The target was the cell wall synthesis protein Wag31, from Mycobacteriaceae: MGDGELTAEDLRNVTFEKPPWGKRGYDEKSVQDFVALAARRLDGRGHLSAEDVRAVRFNKPPFGKRGFDEQQVDALLDDIAAAIADLDA

The starting binder was a 124-residue nanobody, numbered here sequentially: QVQLVESGGSLVQPGGSLRLSCAASGRGLIPRAMGWFRQAPGKEREFVAAISLSGGSTNYADSAKGRFTLSRDNTKNTVYLQMNSLKPDDTAVYYCAANVVRLLVGDPDDYIYWGQGTQVTVSS

A model of the two together, with the target as the first chain:
């Protein structure tokens, strides 16, 4: 098993920090829902494509919530898209 | 946080018609496709139909073609399943489902959001 291979288990265990002070990140529930869909795909289920991952957009969190750090989420999405592209290749 | 609420399930005679609706609301990822699955007692959940919310294209299971019509109302975030020529074999709980990508495939693993179901019973 090669290091750096992203797995469904990695996605089920992923956590994100809050954004920097004074900034609002991505809506937590939306990110969690999408990561769960991606985990299904890495388990060989569904049809989510790398293009779909690159196109996803998240809203700002609800009033009073800070959400998940955008840079951390964006970095994971890049890794997910690459992993799915390898599956489709 | 995205909630799907089905309505319209009822008891109906063979040959009758029924219209189901499903309204999407709440916070979260915006659905790009919505569809219907059904589950009869003792059977696995099966695909019925799905519609793209952006382009209006549809996909129907063979069992639904010619009898069921799926449509949408862009202003209400609602889809409708018009079911005509109903048969006892159509008896099932009907579940609305939504995905956040432009897939109309009948694979439940592509659907993130699900309703609680509405019962359709076709009996004399």
């Amino acid at each position: 098993m090669g290091d750096g291979e992203l797995t469904a288990e990695d996605l089920r265990n992923v956590t994100f920090e809050k954004p920097p002070w004074g900034k609002r990140g991505y809506d937590e529930k939306s990110v969690q829902d999408f990561v769960a869909l991606a985990a299904r795909r890495l388990d060989g289920r569904g049809h989510l494509s790398a293009e779909d991952v690159r196109a996803v957009r998240f809203n700002k969190p609800p009033f009073g919530k800070r959400g998940f750090d955008e840079q951390q989420v964006d970095a994971l999405l890049d890794d997910i898209a690459a992993a799915i592209a390898d599956l489709d290749a | 946080q995205v909630q799907l609420v089905e309505s319209g399930g009822s008891l109906v005679q063979p040959g009758g018609s029924l219209r189901l609706s499903c309204a999407a609301s709440g916070r979260g990822l915006i659905p790009r496709a919505m569809g219907w699955f059904r589950q009869a007692p003792g059977k696995e959940r099966e695909f019925v139909a799905a519609i793209s919310l952006s382009g209006g294209s549809t996909n129907y299971a063979d069992s639904a073609k010619g009898r069921f019509t799926l449509s949408r109302d862009n202003t209400k975030n609602t889809v409708y399943l018009q079911m005509n020529s109903l048969k006892p074999d159509d008896t099932a709980v009907y579940y609305c489902a939504a995905n956040v990508v432009r897939l109309l495939v009948g694979d439940p693993d592509d659907y993130i959001y699900w309703g609680q179901g509405t019962q359709v019973t076709v009996s004399s």

Let's begin with the site. The nanobody's CDR1 set L29 against target S30, F34 and F58. From CDR3, V100 met target F34, I112 and Y113 met target D33, and V101 and R102 faced the target's acidic E51 and D52. Binder L103, D107 and D110 surrounded target H47, while binder D109 reached target R40 and R45.

Nothing was measured at the bench: every structure and outcome came from computation. Each variant was compared with its parent, the best design up to that point.

## Variant 1

I30R+R32K, in CDR1, was predicted to show stronger binding than the starting design, and became the parent. Position 30 had no lasting hold on the target before or after, and lysine at 32 gave up the arginine's faint touch on target A55. The contacts did not explain the gain.

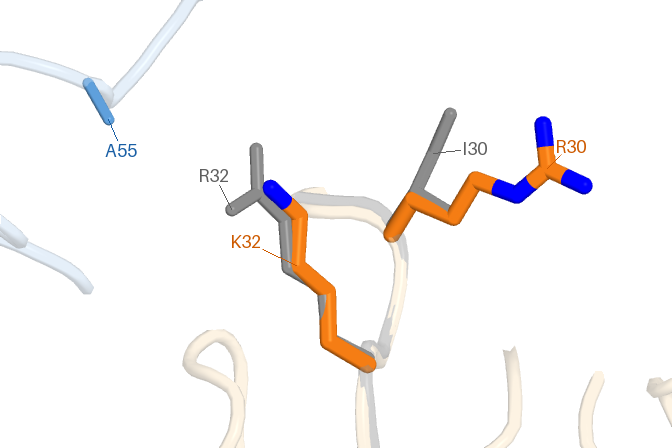
I30R and R32K near target A55, with old side chains gray, new ones orange and target residues blue. Here and below, any dashes link polar atoms that lie close in one sampled model; the text goes by what most predictions agree on, which may be fewer bonds.

## Variant 2

L103F+Y113V, in CDR3, sharply weakened predicted binding. In the parent, L103 rested against target H47 and Y113 hydrogen-bonded to target D33; the variant could not be placed reliably. Valine lacks tyrosine's hydroxyl, and phenylalanine may have crowded the histidine, so either swap could have been responsible.

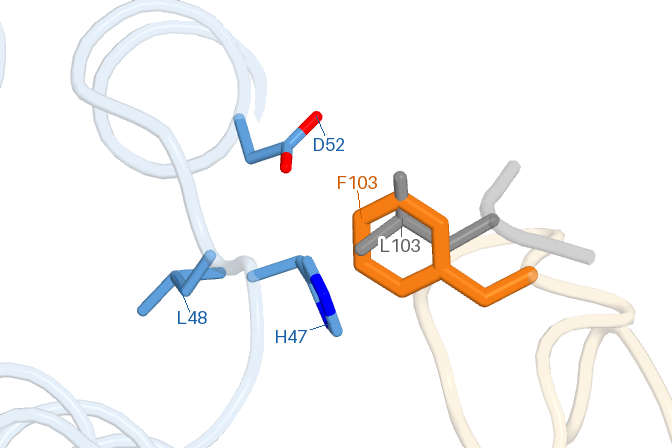
L103F with target H47, L48 and D52.

## Variant 3

The R102L variant was expected to bind about as tightly as the parent, and was not kept. This CDR3 arginine had already lost its original salt bridge to target E51, so there was perhaps little to give up. Leucine only grazed target D52, while binder V101 picked up target L48.

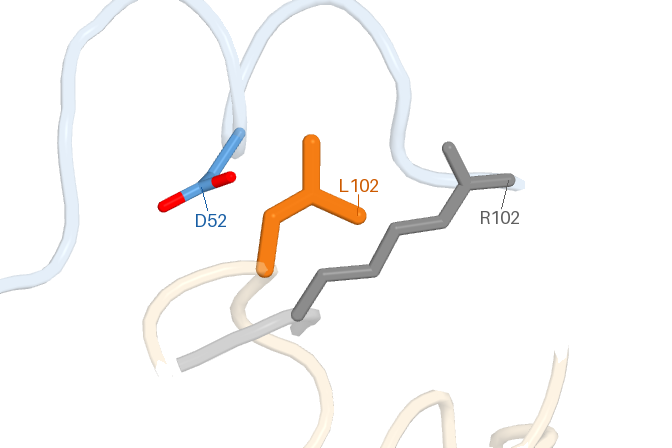
R102L beside target D52.

## Variant 4

For V101L+L103V, the prediction was stronger binding, and this became the parent. V101 had touched target D52, whereas the longer leucine also reached H47 and L48. Valine at 103 let go of target H47, and binder R102 gained contact with target E51 and a backbone hydrogen bond to D52. Better filling at 101 was a plausible cause, though neither swap was tried alone.

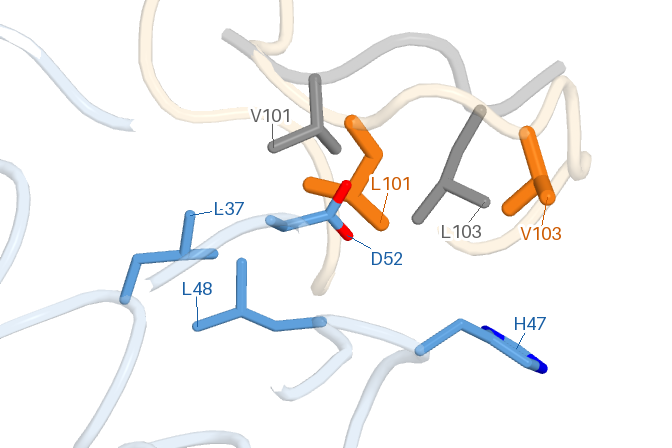
V101L and L103V with target L37, H47, L48 and D52.

## Variant 5

G28N+D107N greatly reduced modelled binding, leaving no trustworthy arrangement of the complex. In the parent, CDR1's G28 brushed target S30 and N59, and CDR3's D107 leaned on target H47. The cost may have come from adding a side chain at 28, removing a charge at 107, or both.

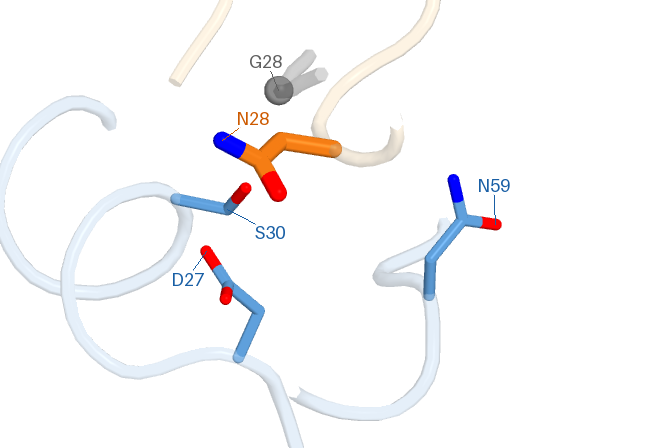
G28N with target D27, S30 and N59.

## Variant 6

Compared with the parent, D107K+D109S was expected to bind far more weakly. Binder D107 had lain against target H47, while D109 formed a salt bridge with target R45 and a backbone hydrogen bond to R40. The variant's placement was uncertain, but removing acids and adding a lysine probably suited this arginine-bearing patch poorly.

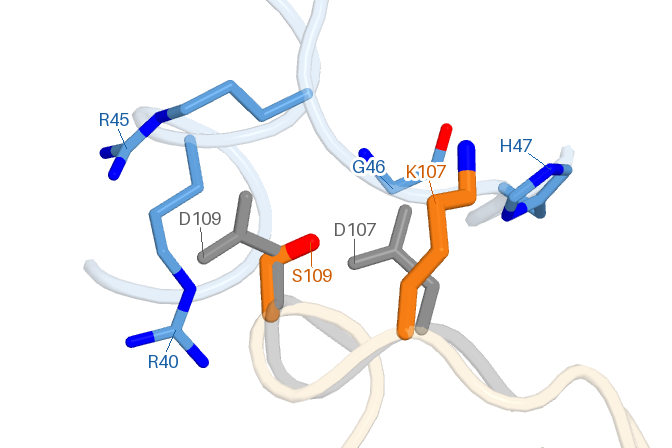
D107K and D109S, laid onto the parent's pose, with target R40, R45, G46 and H47.

## Variant 7

The L29Y+D110K variant was predicted to show much weaker binding, with no dependable docking. Binder L29 had nestled against target S30, F34 and F58, and binder D110 had hydrogen-bonded to both backbone and side chain of target H47. Lysine could not accept hydrogen bonds as aspartate did, although the bulkier tyrosine may also have contributed.

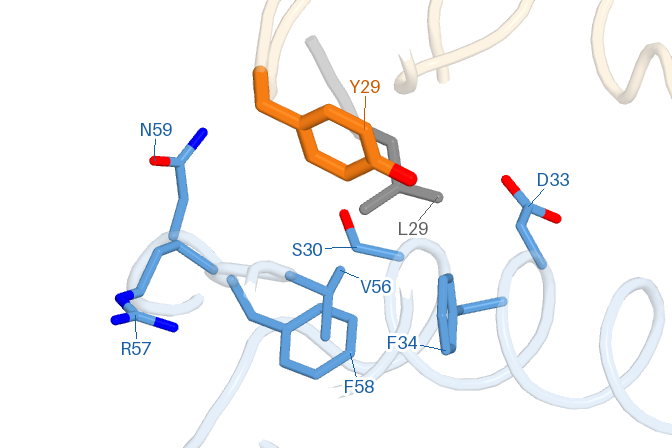
L29Y, overlaid on the parent's pose, with target residues including S30, F34 and F58.

## Variant 8

D110E alone severely weakened computed binding, and the nanobody's position became uncertain. Here the charge stayed, and the side chain grew by just one methylene. That suggested the aspartate's fit against target G46 and H47, with its hydrogen bonds to the histidine, depended on exact reach.

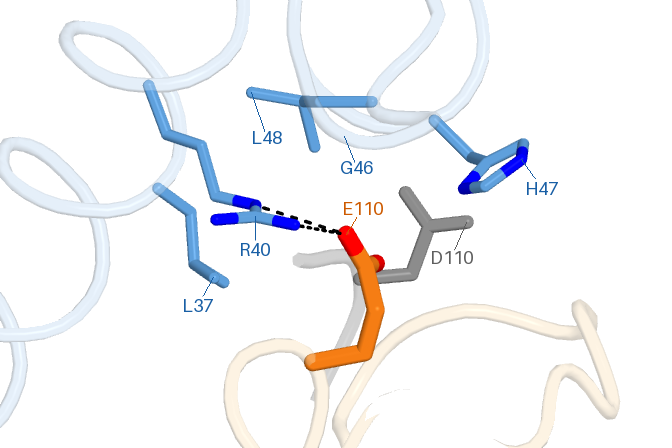
D110E with target R40, G46, H47 and their neighbors.

## Variant 9

L29Q+I112F was expected to hold the target much more loosely than the parent did. Binder L29 had met target F34 and F58, and CDR3's I112 had lain along target D33 and L37. No convincing complex emerged. A polar amide among aromatic rings, or a bulky ring against the helix, could each have done harm.

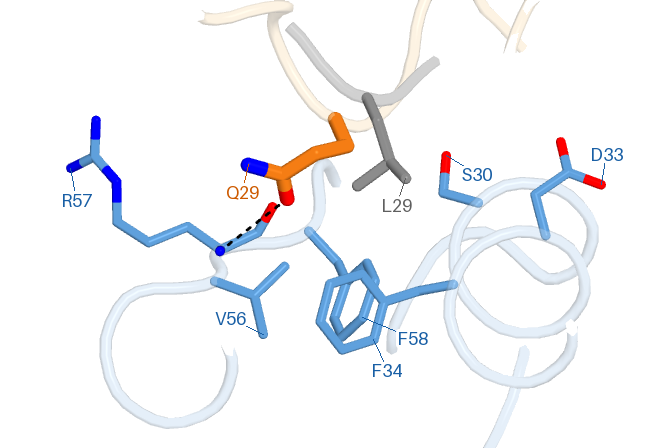
L29Q with target residues including S30, F34 and F58.

## Variant 10

R102S+I112L gave predicted binding on par with the parent, which stayed in place. Serine lost the arginine's salt bridge to target E51, but kept the backbone hydrogen bond to D52 and added one from its side chain. Leucine at 112 still met target D33 and L37. The salt bridge therefore looked replaceable.

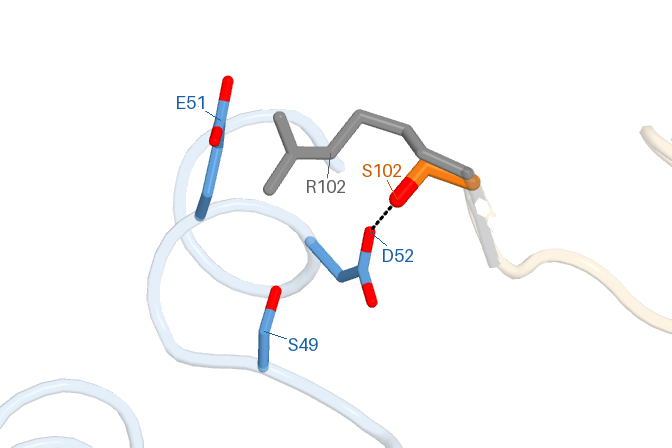
R102S with target S49, E51 and D52.

## Variant 11

L101D+R102H cut modelled binding steeply, and the new contacts could not be read with confidence. Binder L101 had covered target H47, L48 and D52, with R102 paired to target E51. Aspartate would have put negative charge beside an acid and removed hydrophobic surface, a likely penalty, though the histidine's share was unknown.

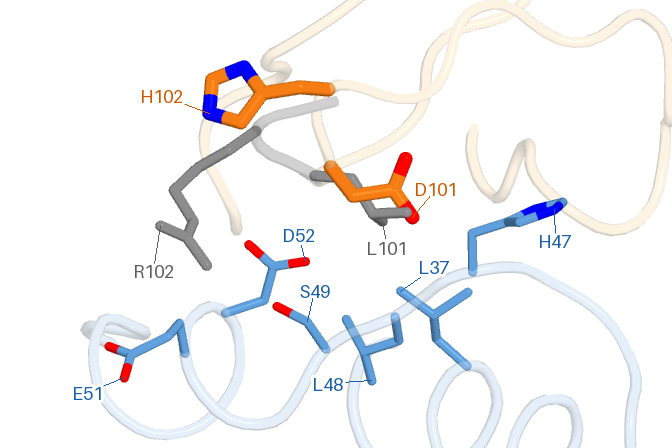
L101D and R102H with target residues including H47, L48, E51 and D52.

## Variant 12

The expectation for V105N+D107Y was a far weaker grip on the target. Both original CDR3 residues had rested on target H47; tyrosine still did, but asparagine hardly reached it. Binder L101 also lost target H47, and I112 lost target L37, suggesting a disturbance that spread along the loop.

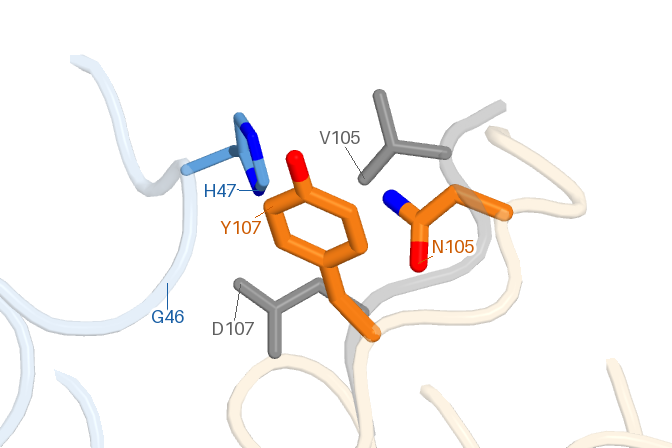
V105N and D107Y with target G46 and H47.

## Variant 13

R102P+D109E was predicted to show much weaker binding than the parent, and found no reliable seat. Binder R102 had made a backbone hydrogen bond to target D52, and D109 a salt bridge with target R45. Proline, rigid and lacking an amide hydrogen, may have disrupted the former, while the longer glutamate may have misaligned the latter.

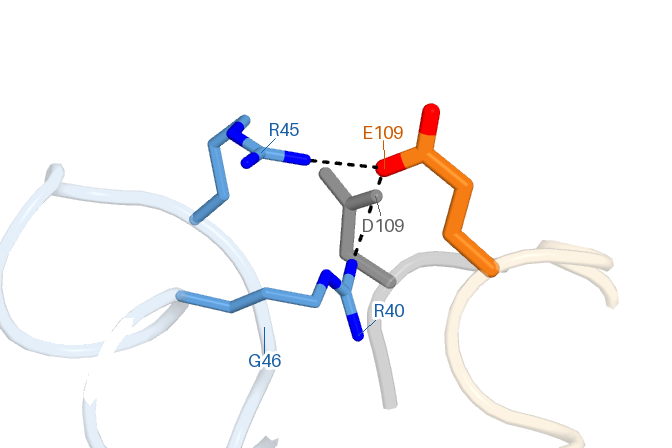
D109E with target R40, R45 and G46.

## Variant 14

L29Y+L101Y lowered computed binding by a wide margin. Tyrosine at 29 kept target S30 and F58 but traded F34 for V56; tyrosine at 101 kept target L48 and D52 but traded H47 for L37. Binder R102 lost its salt bridge to target E51, and binder R27 its hydrogen bond to the backbone of target K60. One or both rings were perhaps too large for spaces that suited leucine.

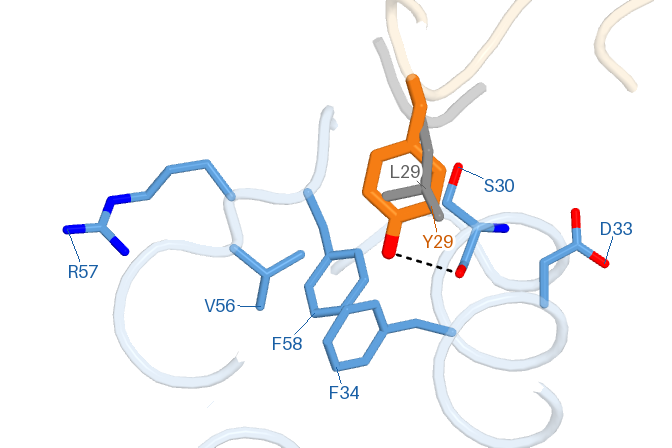
L29Y with target residues including S30, F34, V56 and F58.

## Variant 15

The D110N+I112L variant was expected to bind more weakly than the parent. Asparagine preserved the hydrogen bonds to target H47, and leucine stayed against target D33 and L37. Yet binder V100 lost target F34, and R102 its backbone bond to target D52. Since I112L had been tolerated alongside R102S, the missing charge at 110 was a suspect, though an unproven one.

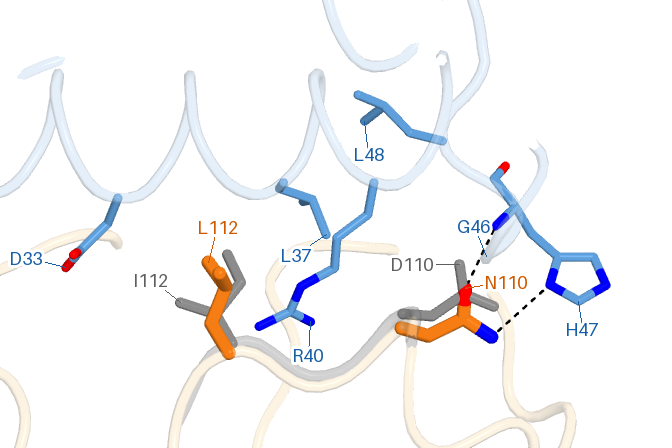
D110N and I112L with target residues including D33, L37, G46 and H47.

## Variant 16

With G28D+R102K, predicted binding fell far below the parent's. Where glycine had skimmed target S30 and N59, aspartate sat close to target D27 and D33, probably repelling them. Binder D28 and R27 did gain backbone hydrogen bonds to target N59. Meanwhile, lysine at 102 lost the pairing with target E51 and scarcely met D52, so both swaps may have mattered.

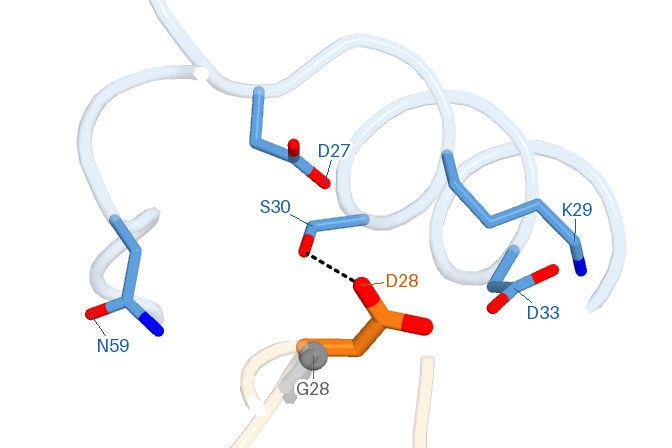
G28D with target residues including D27, D33 and N59.

## Variant 17

R102L, now on the parent carrying V101L+L103V, strengthened predicted binding and was kept. Leucine gave up the salt bridge but lay against target E51, D52 and A55, retaining the backbone hydrogen bond to D52. Binder V105 slipped off target H47. The same swap had been neutral in variant 3, so its changed neighbors presumably brought it into a position to pack.

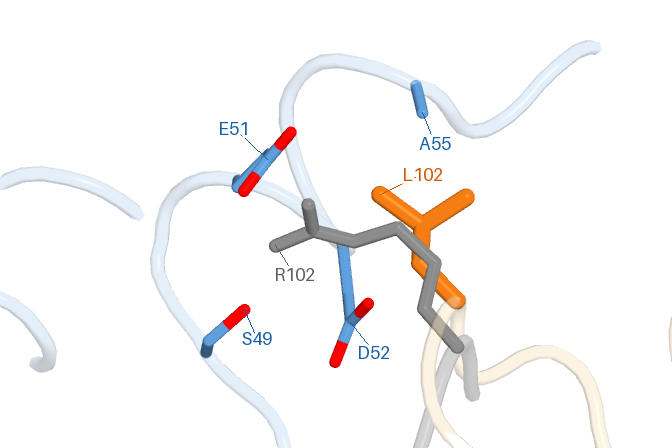
R102L with target S49, E51, D52 and A55.

## What the predictions favored

The best design was I30R+R32K+V101L+R102L+L103V, with a confidently modelled interface and far stronger predicted binding than the start: QVQLVESGGSLVQPGGSLRLSCAASGRGLRPKAMGWFRQAPGKEREFVAAISLSGGSTNYADSAKGRFTLSRDNTKNTVYLQMNSLKPDDTAVYYCAANVLLVLVGDPDDYIYWGQGTQVTVSS

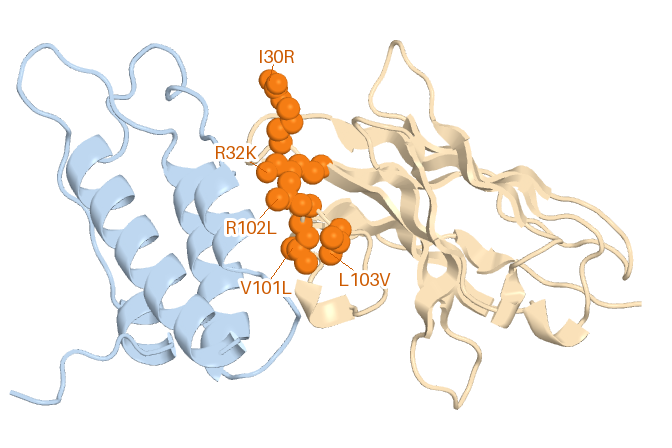
The final complex, with the target pale blue, the binder pale orange and the changed side chains as orange spheres.

So what did Wag31 want? The predictions favored medium-sized aliphatic side chains on the binder: leucine at 29 against target F34 and F58, leucine at 101 against target H47, L48 and D52, and, in that setting, leucine at 102 reaching target A55. Isoleucine at 112 sat well on target D33 and L37, with leucine a possible substitute.

They also favored keeping the binder's polar anchors. The clearest was D110 at target H47, where even glutamate fared badly. D109 at target R45, D107 at target H47 and Y113 at target D33 looked worth preserving too, although that evidence came from paired swaps.

By the same tentative evidence, the things to avoid were replacing binder G28, especially with an acid, putting polar or bulky aromatic residues at 29 or 101, and bringing positive charge toward the target's R40, R45 and H47. Finally, a neutral swap was worth another look once its neighbors had changed.